Biochemist: The target is antibiotic biosynthesis monooxygenase from Acidithrix ferrooxidans: MAIKVLFEFKLNENAIDQGKKKLSEILVDTRAFDGCVSVEVVADLKDATHYVLLETWRSKEHYFAYGKWRAGDGATDLGTFFSAPPAISLFEITDI

The starting nanobody, numbered sequentially along the chain, is: EVQLVESGGGLVQPGGSLRLSCAASGRTSGNYAMGWYRQAPGKGRELVAGISSSGSAAGYADSVKGRFTISRDNAKNTLYLQMNSLRPEDTAVYYCAFYLFWGITPDPEHVLYWGQGTLVTVSS

This is the structural model for those sequences.
């Protein structure tokens, strides 16, 4: 069952450009990962530090396999650019 | 692959203190959020505390606020739970959790890896 994932985060004010560049590099592998359908990166119109990744995955299991890969061989230092803990929300895609 | 090993559990009197540790091994780098859950006999697993990847932000269940402190040492890949003013209701198996990514999630279904658990018994 395909899912939508919202990955919300805020970048350090003094490292916005560096964080965006790092994210762009990281998302190459994310978009290529088995089960990733799409990733959109959106920026808050009122807060230049605030971003959301709008991700579609073929299943929750594919997304967790991706998460496990990032915990091991695919680890990155992206979290060092965050000013606060990010928020992740998983949604079922409905027929509505 | 990440492996989590808890230690520090035991028998303690009400009002006492314990410090739990969770050693993380494998490719952990310290970039991911971690947390402590507990499961009392006959009950579901509930969140106790969570901490951000950097250790700069922490959240607690209402039942433990002011008594428990979560912390982490990223150089040692170790998560800690300082438990003070222990009560009989704190009796449970305590589990270390490694979250999906850098965020704290209260949902146990978003945990990638669990430890084996360490038993804490608070009894006179």
């Amino acid at each position: 069952m395909a899912i939508k994932v919202l990955f919300e985060f805020k970048l350090n004010e003094n490292a916005i450009d560096q964080g965006k560049k790092k994210l762009s590099e990281i998302l190459v592998d994310t978009r290529a990962f088995d089960g990733c359908v799409s990733v959109e990166v959106v920026a808050d119109l009122k807060d230049a530090t605030h971003y959301v990744l709008l991700e579609t995955w073929r299943s929750k299991e594919h997304y967790f396999a991706y998460g496990k890969w990032r915990a091991g061989d695919g680890a990155t230092d992206l979290g060092t650019f965050f000013s606060a803990p990010p928020a992740i929300s998983l949604f079922e895609i409905t027929d509505i | 692959e990440v492996q989590l090993v808890e230690s520090g559990g035991g028998l303690v009197q009400p009002g006492g203190s314990l410090r739990l540790s969770c050693a993380a091994s494998g490719r952990t780098s310290g970039n991911y959020a971690m947390g402590w859950y507990r499961q009392a006999p006959g009950k579901g697993r509930e969140l106790v505390a969570g901490i951000s990847s950097s250790g700069s932000a922490a959240g607690y269940a209402d039942s433990v606020k002011g008594r428990f402190t979560i912390s982490r040492d990223n150089a040692k890949n170790t998560l800690y739970l300082q438990m003070n003013s222990l009560r009989p209701e704190d009796t449970a198996v305590y589990y270390c959790a490694f979250y999906l990514f850098w965020g704290i999630t209260p949902d146990p279904e978003h945990v990638l890896y669990w430890g084996q658990g360490t038993l804490v018994t608070v009894s006179s």

Structural biologist: All structures and binding outcomes here are computed, and only experiments could confirm them.

Biochemist: The first trial combines A58T in the binder's CDR2 with L100F, T105S and H110F in CDR3. How well does it bind?

Structural biologist: Probably less well, so the starting design remains the baseline. There, Leu100 lies against the target's Tyr63 and Phe64, and His110 against its Leu90, while Ala58 and Thr105 make no consistent contact. The variant cannot be placed reliably, leaving the cause open.

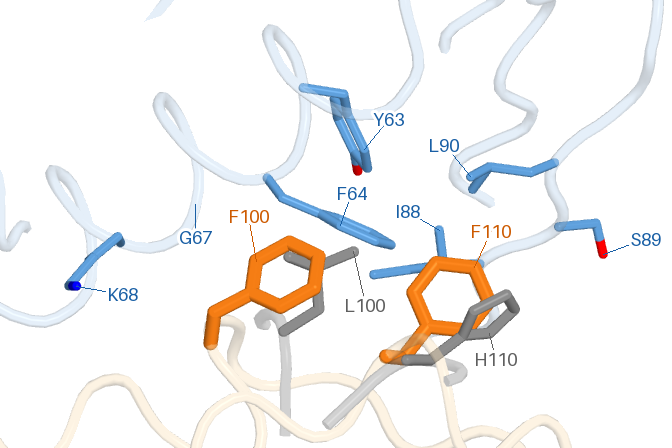
L100F and H110F near target Tyr63, Phe64 and Leu90, with old side chains gray, new ones orange and target residues blue. Only one of the repeated predictions is pictured each time, with dashes for its possible hydrogen bonds; the text follows the consensus of the predictions, so the two can differ.

Biochemist: Is Y32S in CDR1, with W102I, L112Y and Y113D in CDR3, an improvement over the baseline?

Structural biologist: No, it is a large predicted step backward. In the baseline, Tyr32 hydrogen-bonds to the backbone of target Arg70, and Trp102 covers the target's Leu78, Gly79, Phe82 and Pro86. Leu112 and Tyr113 rest on the helix carrying target Lys68. Losing three aromatic side chains could cost considerable packing, but there is no dependable pose to check.

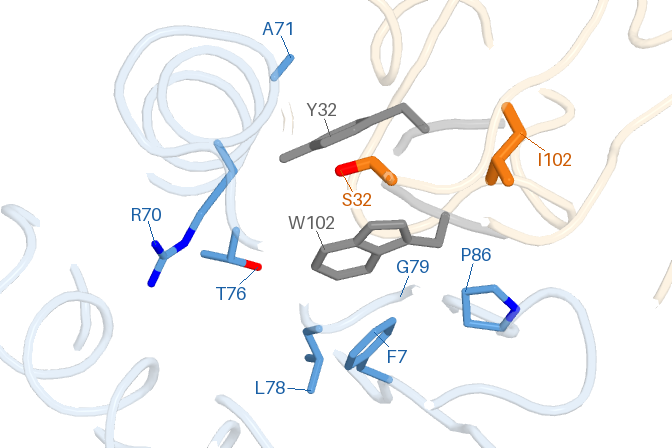
W102I and Y32S with target Arg70, Ala71, Leu78 and Pro86.

Biochemist: Has binding improved with G103T alone, in CDR3?

Structural biologist: Yes, predicted binding improves, and this becomes the baseline. Gly103 only grazes target Pro86, whereas threonine reaches Ile88 on a target strand. I infer that it adds useful packing, and it may also stiffen the loop.

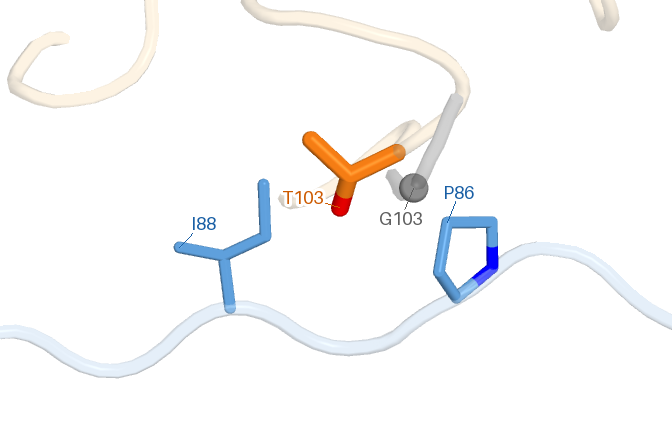
G103T beside target Pro86 and Ile88.

Biochemist: What do Y32F and the CDR3 mutation Y99L do to affinity?

Structural biologist: They raise it in the predictions, and both carry forward. Phe32 gives up tyrosine's hydrogen bond but still rests against target Arg70 and Ala71. Position 99 has no stable contact either way. Elsewhere, binder Ile104 gains target Pro85, and Leu100 leaves target Tyr63. The hydrogen bond looks dispensable, but neither mutation can take the credit alone.

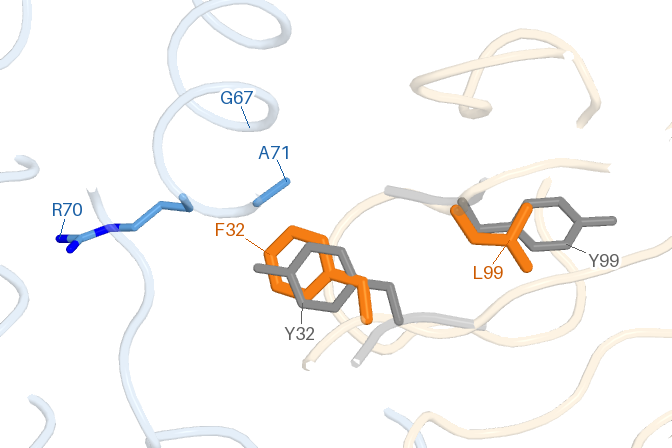
Y32F and Y99L with target Gly67, Arg70 and Ala71.

Biochemist: Do T103V and H110W undermine what the baseline does well?

Structural biologist: Yes, severely, by prediction, so both are dropped. In the current baseline, Thr103 touches target Pro86, Ala87 and Ile88; valine keeps only Ile88. Trp110 meets target Leu90 as histidine does. Despite some new contacts elsewhere, binder Phe101 loses target Phe7 and Trp102 loses target Leu78. The missing hydroxyl or the bulkier ring may unseat the loop.

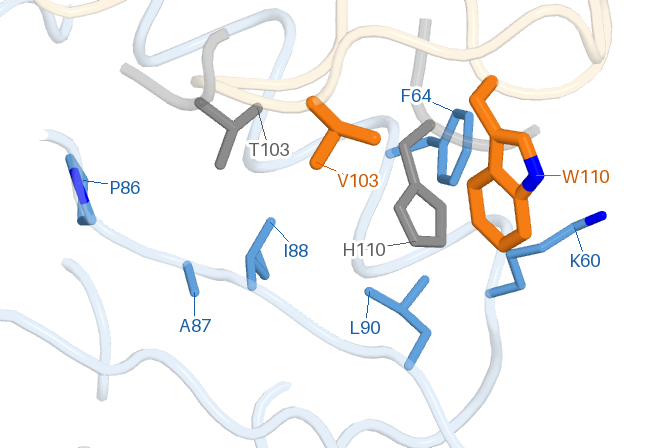
H110W and T103V near target Pro86, Ala87, Ile88 and Leu90.

Biochemist: Does the binder do better with F32L and I104P?

Structural biologist: No, it is predicted to bind much worse, and its placement becomes uncertain. The pair replaces the ring against target Arg70 and Ala71 and the isoleucine against target Pro85. Proline also restricts the backbone and might distort CDR3, though either mutation could be responsible.

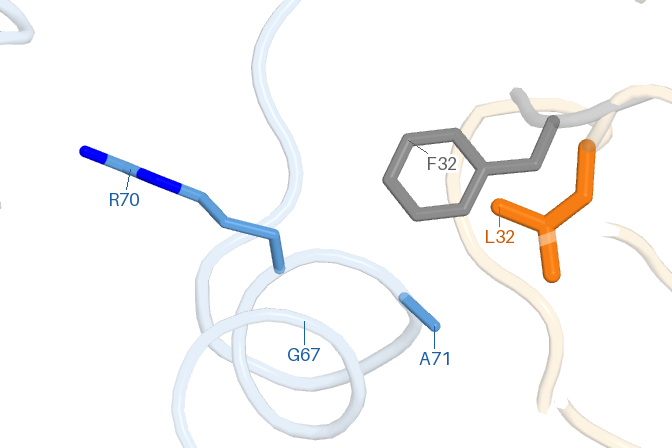
F32L beside target Gly67, Arg70 and Ala71.

Biochemist: How does it fare after R27L and S29A in CDR1, plus L100S and E109S in CDR3?

Structural biologist: Probably far less well. In the baseline, Arg27 skims the target around Asp73, and Ser29 makes a backbone hydrogen bond with target Ala71, which alanine could in principle keep. Leu100 touches target Ile88, and Glu109 forms a salt bridge with target Lys60. The new serines offer neither hydrophobic bulk nor charge, a plausible cost, but the pose is too uncertain to tell.

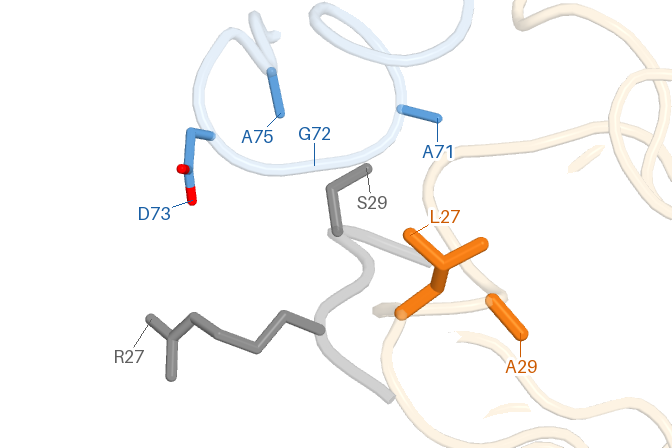
R27L and S29A, laid onto the earlier design's pose, near target Ala71, Gly72 and Asp73.

Biochemist: Is the variant with W102L, T103V, E109D and Y113D an improvement?

Structural biologist: No, the prediction is much poorer, with no trustworthy pose. Leucine offers less surface than Trp102 for the target's hydrophobic patch of Phe7, Leu78, Phe82 and Pro86. Position 103 loses its hydroxyl, the acid facing target Lys60 shortens, and the ring against target Lys68 goes. Their effects cannot be separated.

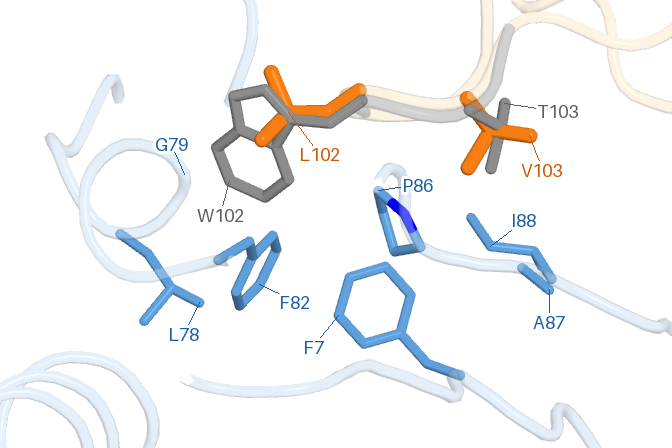
W102L and T103V with target Phe7, Leu78, Phe82, Pro86 and Ile88.

Biochemist: Compared with the baseline, do L100N and H110F improve binding?

Structural biologist: No, computed binding declines sharply. Phe110 keeps target Leu90 and adds Phe64, but Asn100 gives up target Ile88 and only brushes Tyr63, Phe64 and Gly67. Binder Thr103, Ile104 and Leu112 also lose contacts. I suspect the short polar amide suits this nonpolar surface poorly, though it is not tested alone.

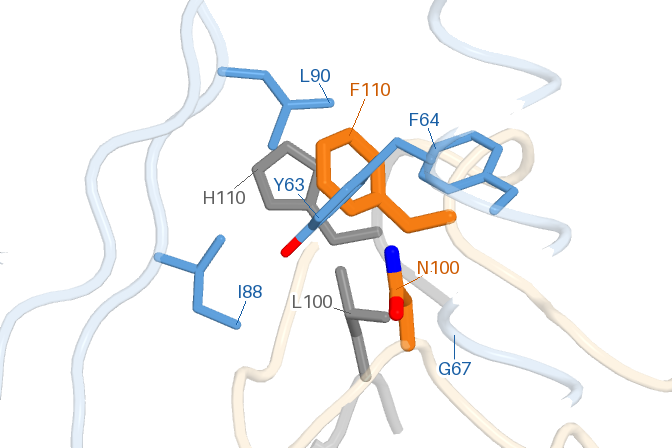
L100N and H110F near target Tyr63, Phe64, Ile88 and Leu90.

Biochemist: What does F32D by itself do to affinity?

Structural biologist: It reduces predicted affinity, so Phe32 stays. Aspartate keeps target Ala71 but loses Arg70, forming no salt bridge despite the opposite charge. The ring's broad surface seems more useful here than a short acid.

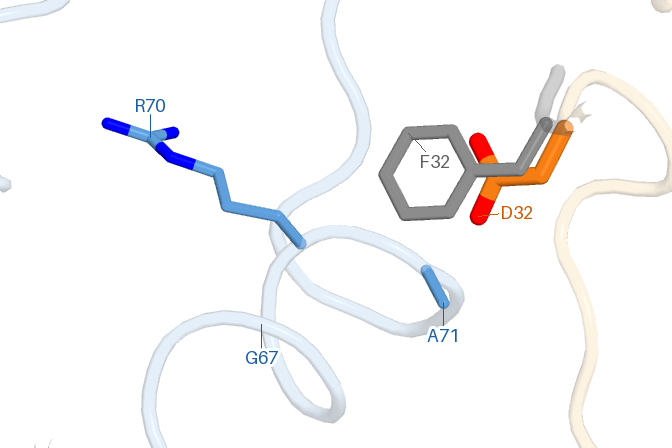
F32D next to target Arg70 and Ala71.

Biochemist: Does pairing N31V in CDR1 with L100I undermine the baseline?

Structural biologist: Yes, the predicted loss is large. Asn31 hydrogen-bonds to the backbone of target Thr76, while valine makes no lasting contact. Ile100 trades target Ile88 for Tyr63, Phe64 and Gly67. The lost bond may outweigh that packing, or isoleucine's branching near the backbone may strain the loop.

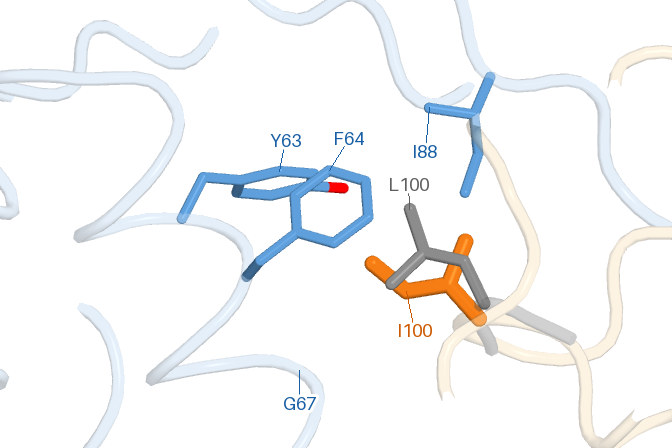
L100I among target Tyr63, Phe64, Gly67 and Ile88.

Biochemist: Is binding better with W102G and L112A?

Structural biologist: No, it is expected to be far worse. Glycine vacates the patch that Trp102 fills, barely reaching target Pro85 and Pro86. Ala112 leaves target Phe64 and Gly67 for glancing contact with Lys68 and Ala71, and binder Phe32 loses its hold on Arg70 and Ala71. The emptied tryptophan site is my main suspect, although both side chains shrink together.

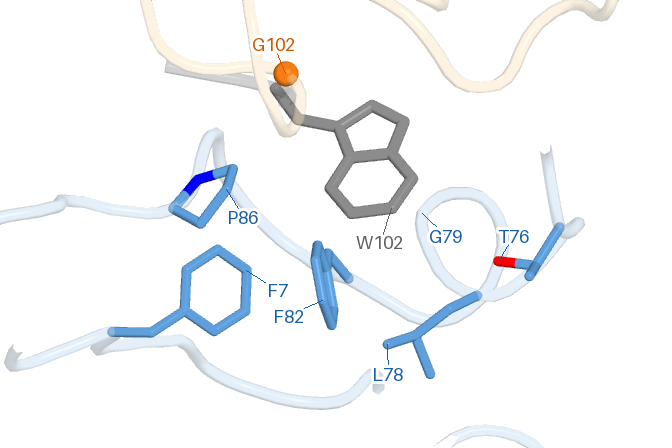
W102G with target Phe7, Leu78, Phe82 and Pro86.

Biochemist: How well does it bind after L112Q alone?

Structural biologist: Probably much less well. Glutamine keeps target Phe64 but loses Gly67. Binder Leu100 shifts from target Ile88 to Gly67, and the salt bridge from Glu109 to target Lys60 disappears. A long polar side chain against this helix appears to disturb its CDR3 neighbours.

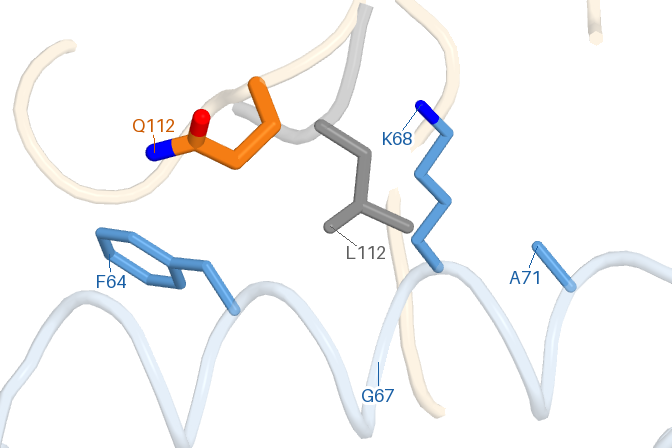
L112Q near target Phe64, Gly67 and Lys68.

Biochemist: Are S29F and L100W an improvement over the baseline?

Structural biologist: No, they are a major predicted setback. Large rings replace the serine whose backbone bonds to target Ala71 and the leucine touching target Ile88. Crowding is possible at either site, but no reliable arrangement emerges to show it.

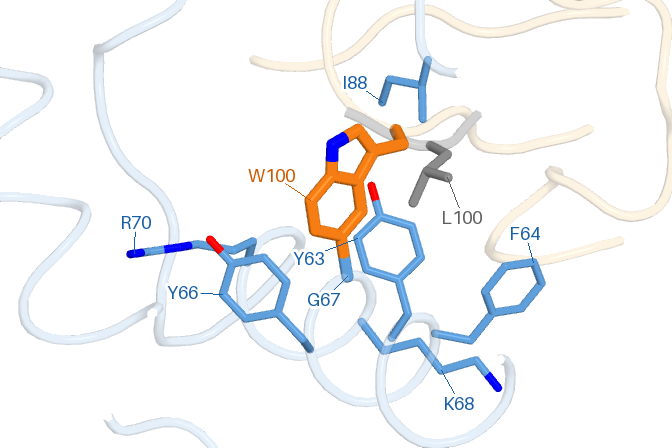
L100W with target Tyr63, Phe64, Gly67 and Ile88.

Biochemist: Has binding improved in the F101I and T103V variant?

Structural biologist: No, predicted binding falls steeply, and the pose is unresolved. Phe101 normally nestles among target Phe7, Tyr63, Tyr66, Gly67, Arg70 and Ile88, an aromatic-rich pocket that isoleucine probably fills less well. But valine again replaces Thr103 beside target Pro86 to Ile88, so the blame may be shared.

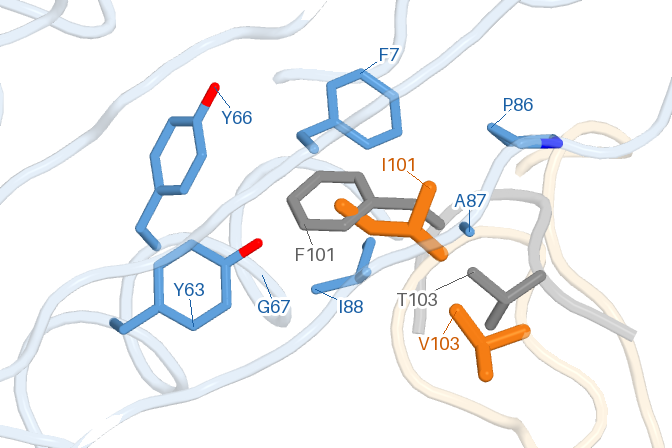
F101I and T103V near target Phe7, Tyr63, Tyr66 and Ile88.

Biochemist: What does Y113F do to affinity?

Structural biologist: It lowers it, by prediction, so Tyr113 stays. Both rings lie against target Lys68, although binder Ile104 loses target Pro85 in the variant. The contacts do not explain why the hydroxyl matters.

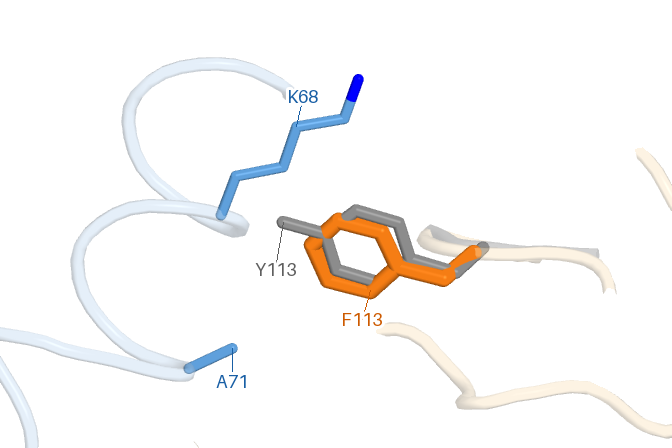
Y113F beside target Lys68 and Ala71.

Biochemist: Does A57S in CDR2, together with L100M, H110F and L112A, undermine the baseline?

Structural biologist: No, it builds on it: predicted binding improves, and all four mutations enter the baseline. Ser57 touches target Pro85 as alanine does. Met100 moves from target Ile88 onto Phe64, Gly67 and Lys68, and Phe110 extends beyond Leu90 to Tyr63, Phe64 and Ile88. Ala112 gives up leucine's packing, but its backbone hydrogen-bonds to target Lys68.

Binder Thr103 gains a hydrogen bond to the backbone of target Pro86, and Glu109 adds packing against target Lys60 and Phe64. Meanwhile, Phe32, Trp102 and Ile104 lose target Arg70, Phe7 and Pro85, respectively. Flexible methionine may occupy the helix surface that Leu112 vacates while Phe110 covers Ile88. H110F and L112A both appear in earlier losing combinations, so context seems to matter.

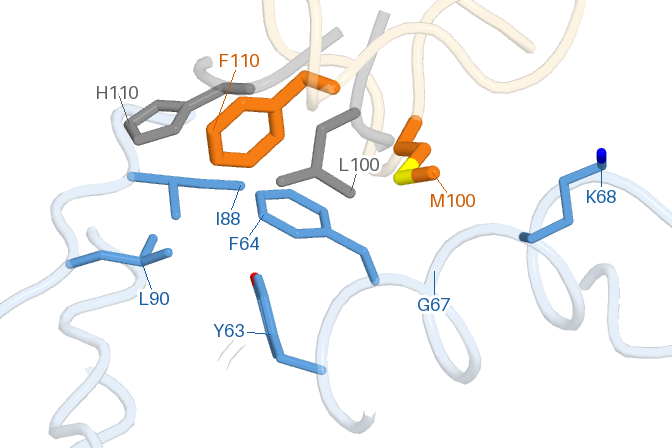
H110F and L100M with target Tyr63, Phe64, Lys68, Ile88 and Leu90.

Biochemist: Does it bind better with F32Y, M100F, W102G and E109D?

Structural biologist: No, far worse in the model, so these are discarded. Tyr32 swaps phenylalanine's contact, now with target Ala75, for the hydrogen bond to Arg70's backbone. Phe100 keeps methionine's partners, and Asp109 keeps the salt bridge to target Lys60. Gly102, however, abandons target Leu78, Gly79 and Phe82, and binder Tyr113 loses target Lys68. Removing tryptophan is again the likeliest cause, though it is not isolated.

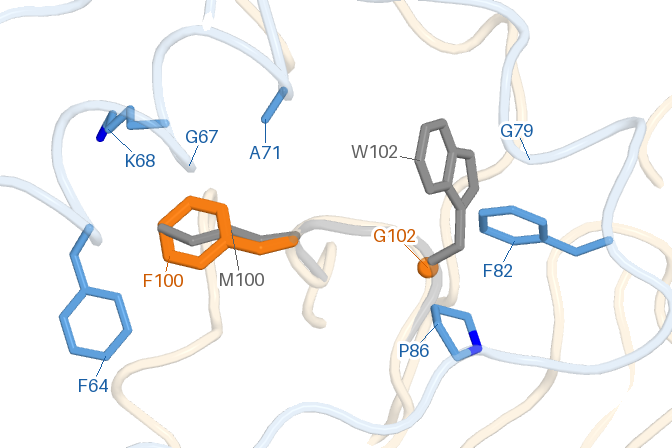
M100F and W102G near target Phe64, Lys68, Phe82 and Pro86.

Biochemist: How well does the binder do after M100Q and F110I?

Structural biologist: Probably far less well than the baseline, with no convincing pose. Glutamine puts a polar group where methionine meets target Phe64 and Gly67, and isoleucine replaces the ring spanning target Tyr63, Phe64, Ile88 and Leu90. Either could weaken this hydrophobic cluster.

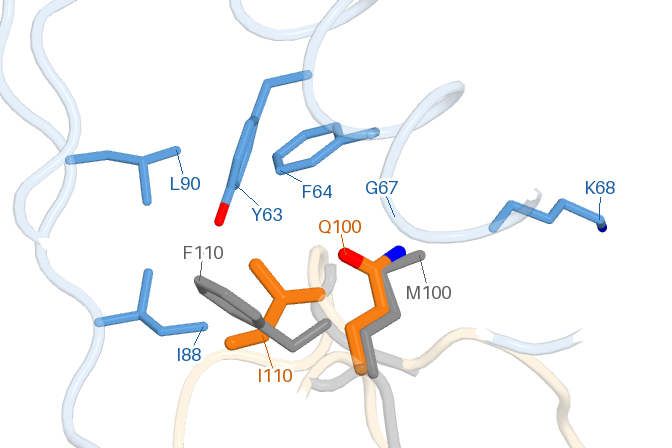
M100Q and F110I with target Tyr63, Phe64, Ile88 and Leu90.

Biochemist: Which design comes out best overall?

Structural biologist: The one carrying Y32F, A57S, Y99L, L100M, G103T, H110F and L112A. It is predicted to bind far better than the starting design, with a confidently modelled interface.

Its sequence is: EVQLVESGGGLVQPGGSLRLSCAASGRTSGNFAMGWYRQAPGKGRELVAGISSSGSSAGYADSVKGRFTISRDNAKNTLYLQMNSLRPEDTAVYYCAFLMFWTITPDPEFVAYWGQGTLVTVSS

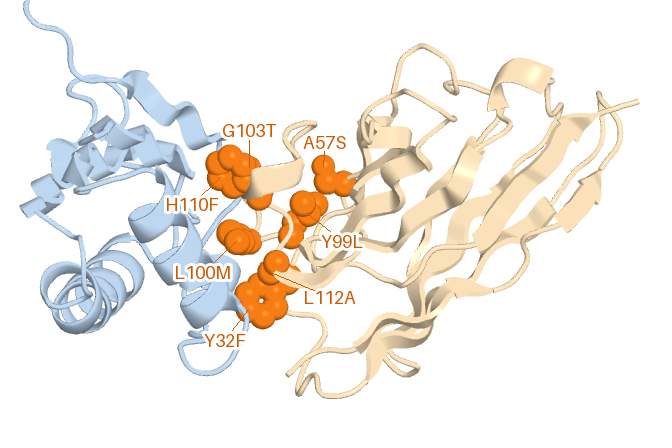
The whole final complex, with the target pale blue, the binder pale orange and side chains that differ from the start as orange spheres.

Biochemist: So what does this target want from a binder?

Structural biologist: The predictions favor a largely hydrophobic CDR3 spread across the target's helices and neighbouring strands. Binder Phe101 fills the pocket around target Phe7, Tyr63 and Tyr66, and Trp102 covers target Leu78, Phe82 and Pro86. Every variant replacing either fares much worse, though always with other mutations present. Threonine at 103 is the one gain isolated by a single mutation, and in the final design it touches target Ile88 and hydrogen-bonds to Pro86's backbone.

Around target Phe64, the favored combination is flexible methionine at 100, aromatic phenylalanine at 110 and small alanine at 112. Glutamate at 109 pairs with target Lys60, tyrosine at 113 rests on target Lys68, and phenylalanine suits position 32 in CDR1.

The predictions argue against aspartate at 32, glutamine at 112 and phenylalanine at 113, each tested alone. With less certainty, because they come only in combinations, they also disfavor polar or bulky aromatic residues at 100, valine at 103 and smaller side chains at 101 or 102.